Mutating a nanobody against an HxlR family transcriptional regulator

The target is an HxlR family transcriptional regulator from Bacillales: MTIEERENIKITLDKVCGKWKAVILMELVGKTLRFSEIKQQLQQINHQTLIKQLKELEHDGLVLRHAYAVVPPKVEYSLTGYGESLESLLRELEKWGREHKMKMEEEGKSSSGSSGC

The starting binder is this nanobody, numbered sequentially along its chain: QVQLQESGGGLVQPGGSLRLSCAASGFTFSIYDMSWVRQAPGEGREWVSYITGKRGIAYYADSVKGRFTIARDNVKNTLYLLMDSLKSDDTAVYYCARAAIFKTDITDLGTYDVWGQGTQVTVSS

The predicted pose of the binder on its target:
Amino acid sequence: MTIEERENIKITLDKVCGKWKAVILMELVGKTLRFSEIKQQLQQINHQTLIKQLKELEHDGLVLRHAYAVVPPKVEYSLTGYGESLESLLRELEKWGREHKMKMEEEGKSSSGSSGC
Amino acid sequence: QVQLQESGGGLVQPGGSLRLSCAASGFTFSIYDMSWVRQAPGEGREWVSYITGKRGIAYYADSVKGRFTIARDNVKNTLYLLMDSLKSDDTAVYYCARAAIFKTDITDLGTYDVWGQGTQVTVSS
Repeated sequence: MTIEERENIKITLDKVCGKWKAVILMELVGKTLRFSEIKQQLQQINHQTLIKQLKELEHDGLVLRHAYAVVPPKVEYSLTGYGESLESLLRELEKWGREHKMKMEEEGKSSSGSSGC
Repeated sequence: QVQLQESGGGLVQPGGSLRLSCAASGFTFSIYDMSWVRQAPGEGREWVSYITGKRGIAYYADSVKGRFTIARDNVKNTLYLLMDSLKSDDTAVYYCARAAIFKTDITDLGTYDVWGQGTQVTVSS
């Protein structure tokens, strides 16, 4: 593996790594959701963590936040076109995780993930 | 070189329809969000509509919602604006604009890093 290849992999991990970013991105594939809807789908994420995750994803150009000029205020989240370019990668990550979980269950082992990016 | 070229403008009566096209070249069209922005005579530029790259999630200014439809064809690298129920207030030069990847405020004109030359739409009785 070349130095350049190593750096490119690190760049990708920096954008999707962590407990929540990849899952938030997957929830938004093909959807426009409000903050409360995202939080409901993720269940265990606390409010301040979700705020921080969405701000970071927006800063990285992966998530679009649109506030409607209405009363009461309506705010929605979706993927940007750049964020949509990650869909195939994220689906491959899910596929590998699912297959790994099946192998562990066949051996009688438990699966648990670490967000050690 | 990165280019956007609008076409399809013209003179139309109130209540009429037009379809604008924008041909894109020199970049990977499907990963960029795109917008239409218009400029009425003697006024600043006004954001009209925005569409995401692959899935085509669309947003509209309140002034055009329900009358205009933004669409894209990622095979032909073309952005469209279907304009129905046109009013005199819609008279403007219409610009095709590409959103910069790291800018996400769709109504801020600073978000757009490539612009076409514009196509004139005139609505008069």

Every structure and outcome here comes from comparing computer predictions of the complex, and none is measured.

The first mutant puts tyrosine in place of Phe102, a residue in the binder's CDR3 loop that rests against target Asp60. For predicted binding, is it an upgrade or a downgrade?

Prediction: Neither; a sideways move. Tyr102 makes the same contact, and its hydroxyl seems to add nothing. The starting design remains the reference, the best so far, on which each mutant is built and against which it is judged.

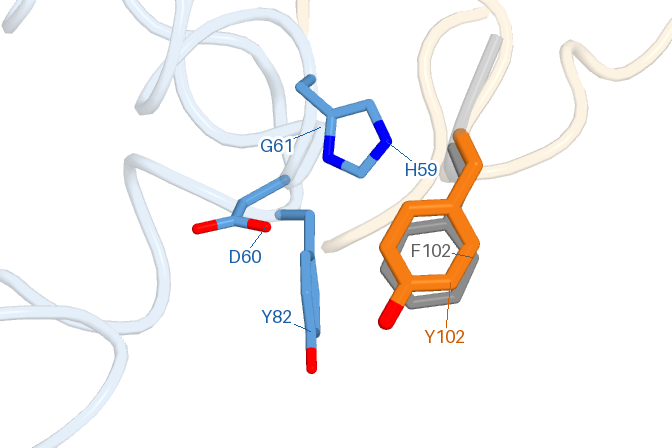
Tyrosine (orange) in place of Phe102 (gray), with target His59, Asp60, Gly61 and Tyr82 in blue. Here and below, any dashes link polar atoms that lie close in one sampled model; the description keeps to bonds found in a majority of the models.

Now take glutamate in place of Asp33 in CDR1 and histidine in place of Tyr59 in CDR2. Asp33 touches target Thr80 and hydrogen-bonds to the backbone of target Gly81. Tyr59 lies against the target's Leu64, His66 and Tyr68 and hydrogen-bonds to its Ser78. Does the pair reduce predicted binding?

Prediction: Yes, it reduces it. The mutant cannot be placed reliably on the target, so there are no new contacts to explain the loss or divide the blame.

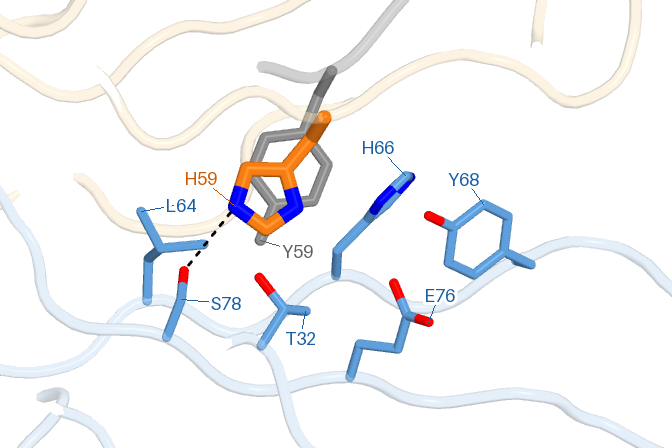
Histidine in place of Tyr59, with target Leu64, His66, Tyr68 and Ser78.

Consider proline in place of Ile101, a CDR3 residue that leans on target Tyr82. What is the impact on predicted binding strength?

Prediction: It decreases. Again the modelled arrangement is uncertain. Proline restricts the backbone and may distort the loop, though no contacts confirm this.

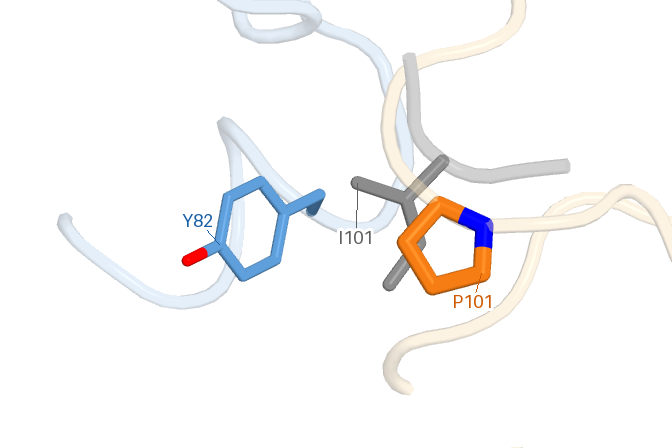
Proline in place of Ile101, with target Tyr82.

Further along CDR3, try glutamine in place of Ile106, which sits against target Leu64 and His66. Should we expect an upgrade or a downgrade?

Prediction: An upgrade. Gln106 keeps both contacts and adds a hydrogen bond to target His66, so an amide probably suits this partly polar strand surface better than a hydrocarbon. Elsewhere, binder Ile31 gains contact with target Tyr82, while binder Thr52 loses its hydrogen bond to target Glu84 and binder Thr104 its packing against target Glu58. This mutant becomes the reference.

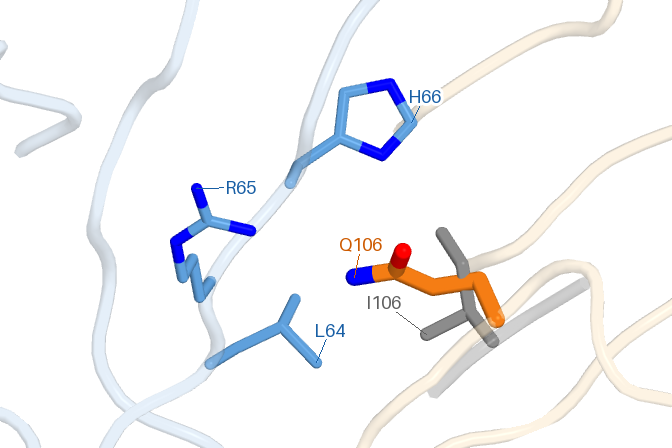
Glutamine in place of Ile106, with target Leu64, Arg65 and His66.

Next come tyrosine in place of Arg55 in CDR2 and phenylalanine in place of Thr107 in CDR3. Arg55 touches the target's Val29, Gly30 and Glu84, with a backbone hydrogen bond to the last, and forms a salt bridge with target Glu87 close to the positive target Arg91. Thr107 has no lasting contact. Do these mutations reduce modelled binding?

Prediction: No, they increase it. Tyr55 keeps the packing and backbone bond, and both touches and hydrogen-bonds to target Glu87. Phe107 meets target His66. Binder Lys54 takes up a salt bridge with target Glu87 and binder Ile57 reaches target Lys31 and Thr32, although binder Thr104 loses its hydrogen bond to target Glu58. Relief of charge repulsion and the added aromatic contact are both plausible causes. Both mutations enter the reference.

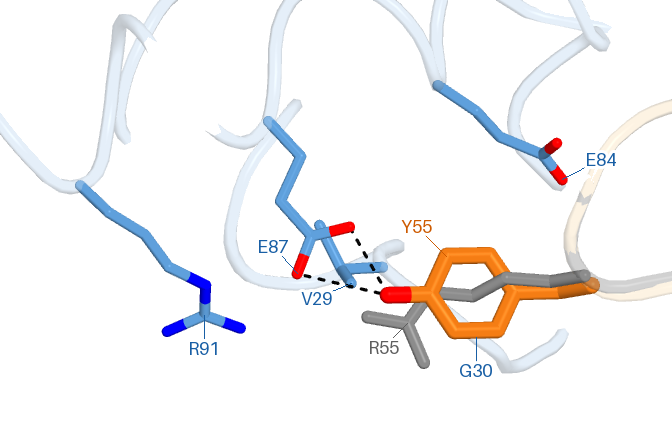
Tyrosine in place of Arg55, with target Val29, Gly30, Glu84, Glu87 and Arg91.

Suppose we have arginine in place of Tyr55, with its contacts from target Val29 across to Glu87, and leucine in place of Ile101, beside target Tyr82. What happens to computed binding strength?

Prediction: It decreases. Arg55 pairs with target Glu87 but again approaches target Arg91, and the binder's Lys54 salt bridge and Ile57 contacts disappear. Leu101 still touches target Tyr82. Renewed repulsion is a reasonable guess, but the leucine may share the cost.

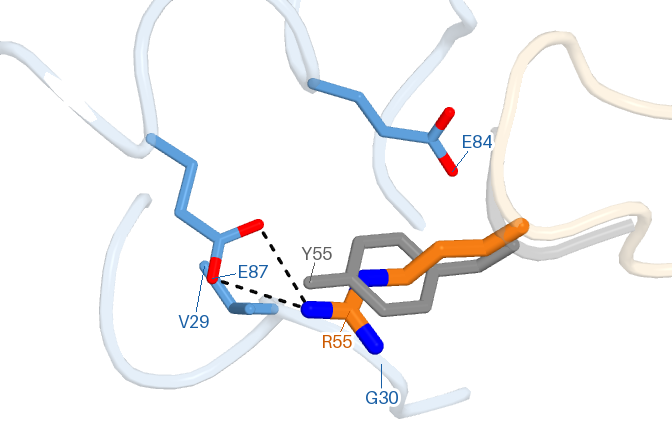
Arginine in place of Tyr55, with target Val29, Gly30, Glu84 and Glu87.

Take isoleucine in place of Gln106, which touches target Leu64 and His66 and hydrogen-bonds to the histidine. For predicted binding, an upgrade or a downgrade?

Prediction: A downgrade. Ile106 retains only target Leu64, and binder Ile57 slips off target Thr32. This single reversal supports the idea that target His66 favors a polar partner here.

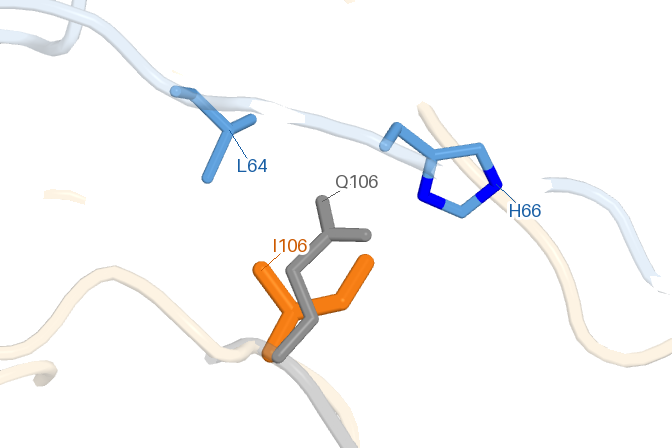
Isoleucine in place of Gln106, with target Leu64 and His66.

Another mutant has arginine in place of Lys54 in CDR2 and leucine in place of Ile101. Lys54 has packing and a backbone hydrogen bond with target Glu84, plus the salt bridge to target Glu87; Ile101 adjoins target Tyr82. Does this reduce expected binding?

Prediction: Yes, it does. Arg54 holds target Glu84 but loses the salt bridge. Leu101 keeps its contact, while binder Phe102 shifts from target Asp60 to Tyr82. Both mutants with Leu101 fare worse, which casts suspicion on it without isolating it.

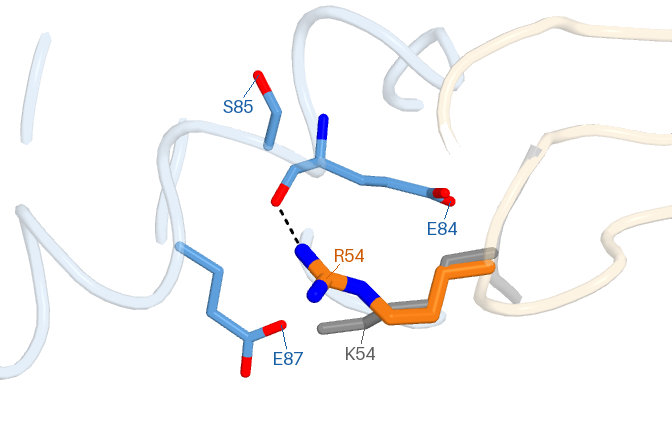
Arginine in place of Lys54, with target Glu84, Ser85 and Glu87.

Within CDR3, combine tyrosine in place of Phe102, next to target Asp60, with valine in place of Thr104, which only grazes the target around Glu58 and Thr80. How does predicted binding strength respond?

Prediction: It decreases. Val104 settles against target Thr80, but Tyr102 merely brushes target Asp60 and Gly61. Since Tyr102 alone is neutral in the starting design, losing threonine's hydroxyl may be the cost, though the background now differs.

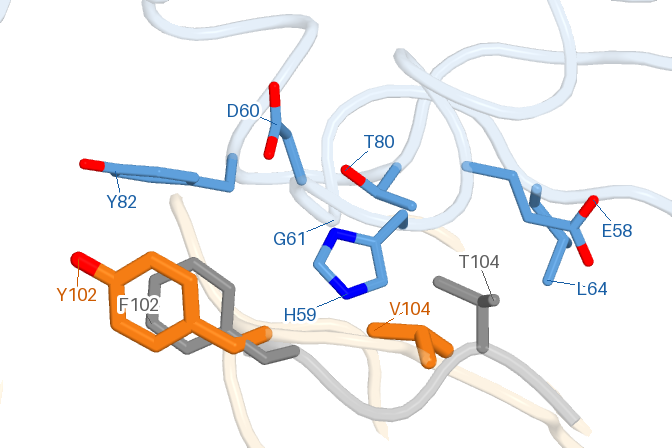
Valine in place of Thr104 and tyrosine in place of Phe102, with target Glu58, Asp60, Gly61 and Thr80.

What about serine in place of Asp108, a CDR3 residue with no regular partner on the target? Is that a modelled upgrade or downgrade?

Prediction: Neither. Ser108 finds no partner either, which probably explains why removing the charge matters so little. The reference keeps Asp108.

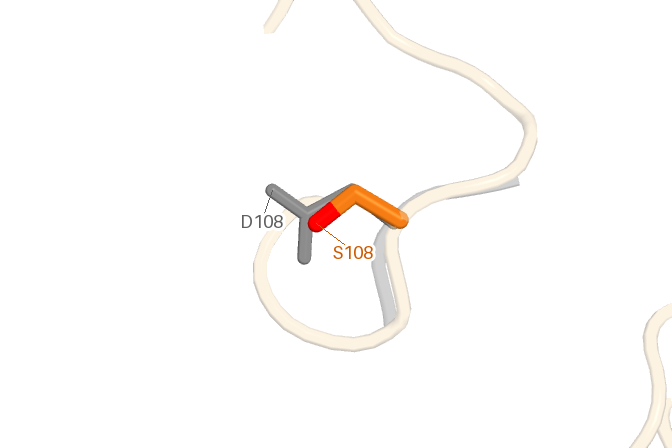
Serine in place of Asp108, with no target residue near enough to draw.

Now put proline in place of Ile57, the CDR2 residue against target Lys31 and Thr32, and lysine in place of Ala99, a CDR3 residue without a stable target contact. Does this reduce predicted binding?

Prediction: No, it increases it. Pro57 rests on target Ser78, Lys99 makes no consistent contact, and binder Thor104 packs against target Glu58. Binder Lys54 loses its salt bridge, and binder Tyr59 switches its hydrogen bond from target Ser78 to Glu76. Proline may steady CDR2 in a useful shape, but an indirect effect of the lysine is also possible. Both join the reference.

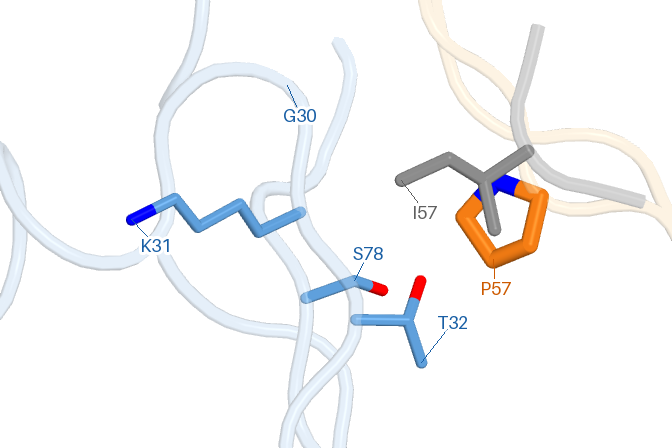
Proline in place of Ile57, with target Gly30, Lys31, Thr32 and Ser78.

Try asparagine in place of Tyr55, which still touches target Val29, Gly30, Glu84 and Glu87 and hydrogen-bonds with both glutamates. What is the impact on computed binding strength?

Prediction: It is essentially unaffected. Asn55 has no persistent target contact, so the contacts do not explain the result. It does suggest that the tyrosine ring is dispensable, although the reference retains it.

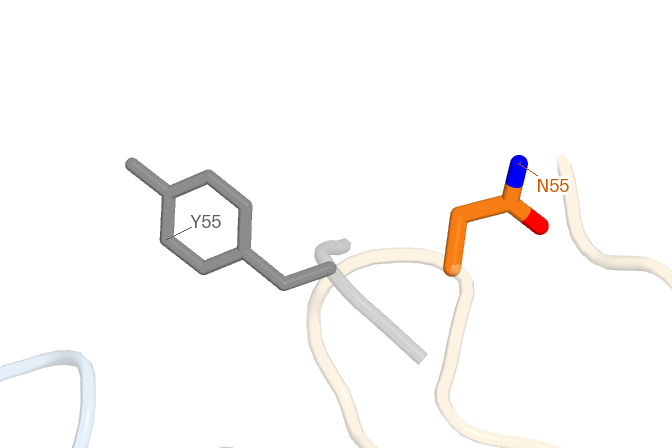
Asparagine in place of Tyr55, with the old binder overlaid on the new pose and no target residue near enough to draw.

Then take threonine in place of that same Tyr55, with valine in place of Phe102, the neighbor of target Asp60. For predicted binding, an upgrade or a downgrade?

Prediction: A downgrade. Thr55 makes only hydrogen bonds to target Glu84, and Val102 scarcely reaches target His59. Because position 55 tolerates asparagine, the missing ring at 102 is the likelier cause, though this pair cannot prove it.

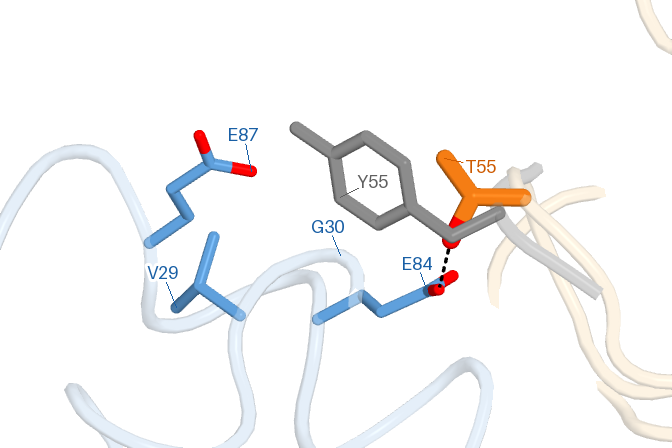
Threonine in place of Tyr55, with target Val29, Gly30, Glu84 and Glu87.

Consider histidine in place of Ile101 and lysine in place of Phe102, where the old residues meet target Tyr82 and Asp60 respectively. Do these mutations reduce modelled binding?

Prediction: Yes, greatly. His101 still touches target Tyr82, but Lys102 leaves target Asp60 and lies near the positive target Lys15. Binder Pro57 and Gln106 lose packing, although binder Lys54 regains its salt bridge. Trading a hydrophobic pair for polar residues, one facing a like charge, probably does the damage.

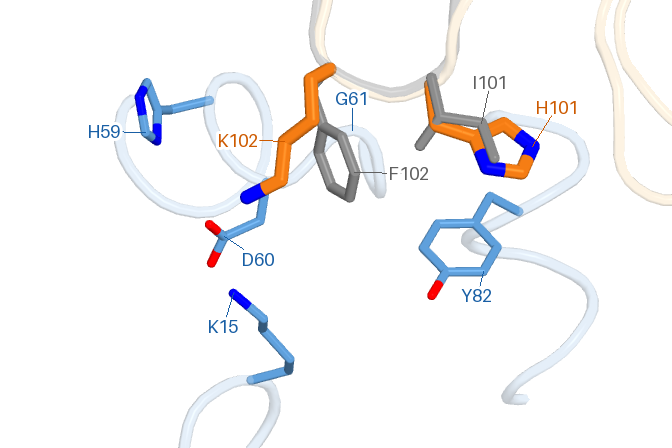
Lysine in place of Phe102 and histidine in place of Ile101, with target Lys15, Asp60 and Tyr82.

In CDR2, put leucine in place of Gly53, which lightly skims target Thr80, Gly81 and Glu84. What happens to predicted binding strength?

Prediction: It falls sharply. Leu53 contacts target Glu84, but binder Lys54 loses its backbone hydrogen bond to that residue, and binder Tyr55 leaves target Val29 and Gly30. The added bulk seems to wedge the loop away from the surface.

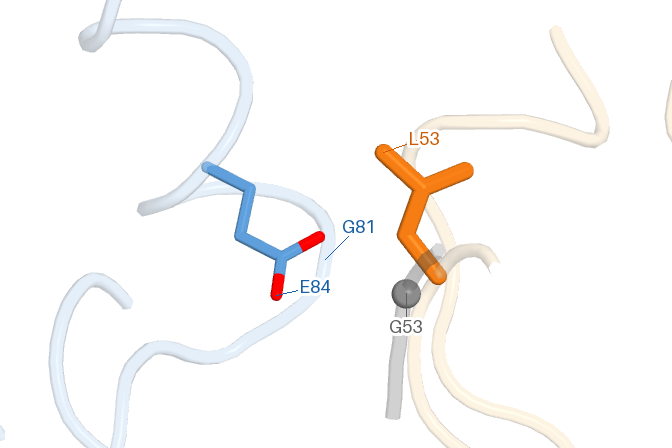
Leucine in place of Gly53, with target Gly81 and Glu84.

Take phenylalanine in place of Asp33, the partner of target Thr80 and the target Gly81 backbone. Is the expected result an upgrade or a downgrade?

Prediction: A large downgrade. Phe33 abandons both for target Leu64. Binder Tyr50 and Thr52 gain contacts while binder Tyr55 and Tyr59 lose some. A bulky ring cannot replace the aspartate's hydrogen bond and apparently rearranges the interface.

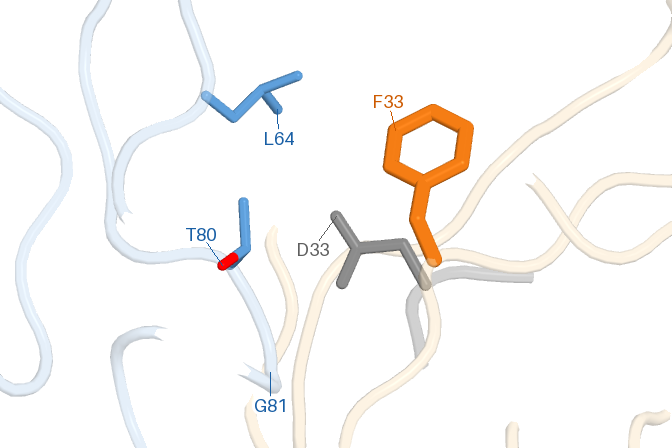
Phenylalanine in place of Asp33, with target Leu64, Thr80 and Gly81.

Now consider glutamate in place of Tyr50 and arginine in place of Tyr59. Both CDR2 tyrosines lie against target Leu64, and Tyr59 also meets target His66, Tyr68 and Glu76. Does the pair reduce predicted binding?

Prediction: Yes, by a wide margin. Glu50 has no firm contact, Arg59 touches and hydrogen-bonds only to target His66, and binder Pro57 leaves target Ser78. Charged side chains are probably poor substitutes for rings covering the hydrophobic target Leu64.

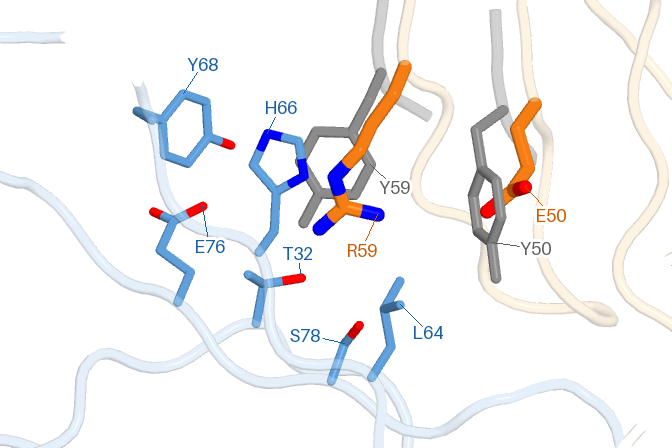
Arginine in place of Tyr59 and glutamate in place of Tyr50, with target Leu64, His66, Tyr68, Glu76 and Ser78.

The best design overall is therefore the reference carrying Tyr55, Pro57, Lys99, Gln106 and Phe107. Its interface is confidently modelled, and it is predicted to bind far better than the start: QVQLQESGGGLVQPGGSLRLSCAASGFTFSIYDMSWVRQAPGEGREWVSYITGKYGPAYYADSVKGRFTIARDNVKNTLYLLMDSLKSDDTAVYYCARKAIFKTDQFDLGTYDVWGQGTQVTVSS

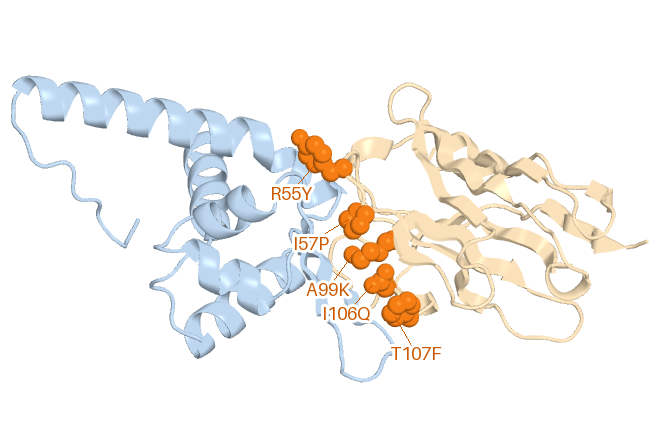
The final complex, with the target pale blue, the binder pale orange and side chains that differ from the start as orange spheres.

So what does this target want? Along its strands, the predictions favor aromatic binder residues at 50 and 59 over target Leu64, and glutamine at 106 to hydrogen-bond with target His66, the only gain traced to a single mutation. Binder Phe107 and Pro57 also fit this surface, though each shares its credit with a second mutation.

Around target Gly81 and Glu84, they favor a short aspartate at binder position 33, glycine at 53, and backbone hydrogen bonds from CDR2, with a neutral tyrosine or asparagine at 55. Against target Tyr82 and Asp60, they favor isoleucine at 101 and an aromatic ring at 102, while binder Ile31 bonds to the target Tyr82 backbone and binder Thr104 sits by target Glu58.

The predictions argue against bulk at binder positions 33 and 53. On the less direct evidence of paired mutations, they also discourage charges replacing the tyrosines at 50 and 59, and positive side chains facing target Lys15 or Arg91. Proline depends on its setting: it belongs to an improved design at 57 and is best avoided at 101.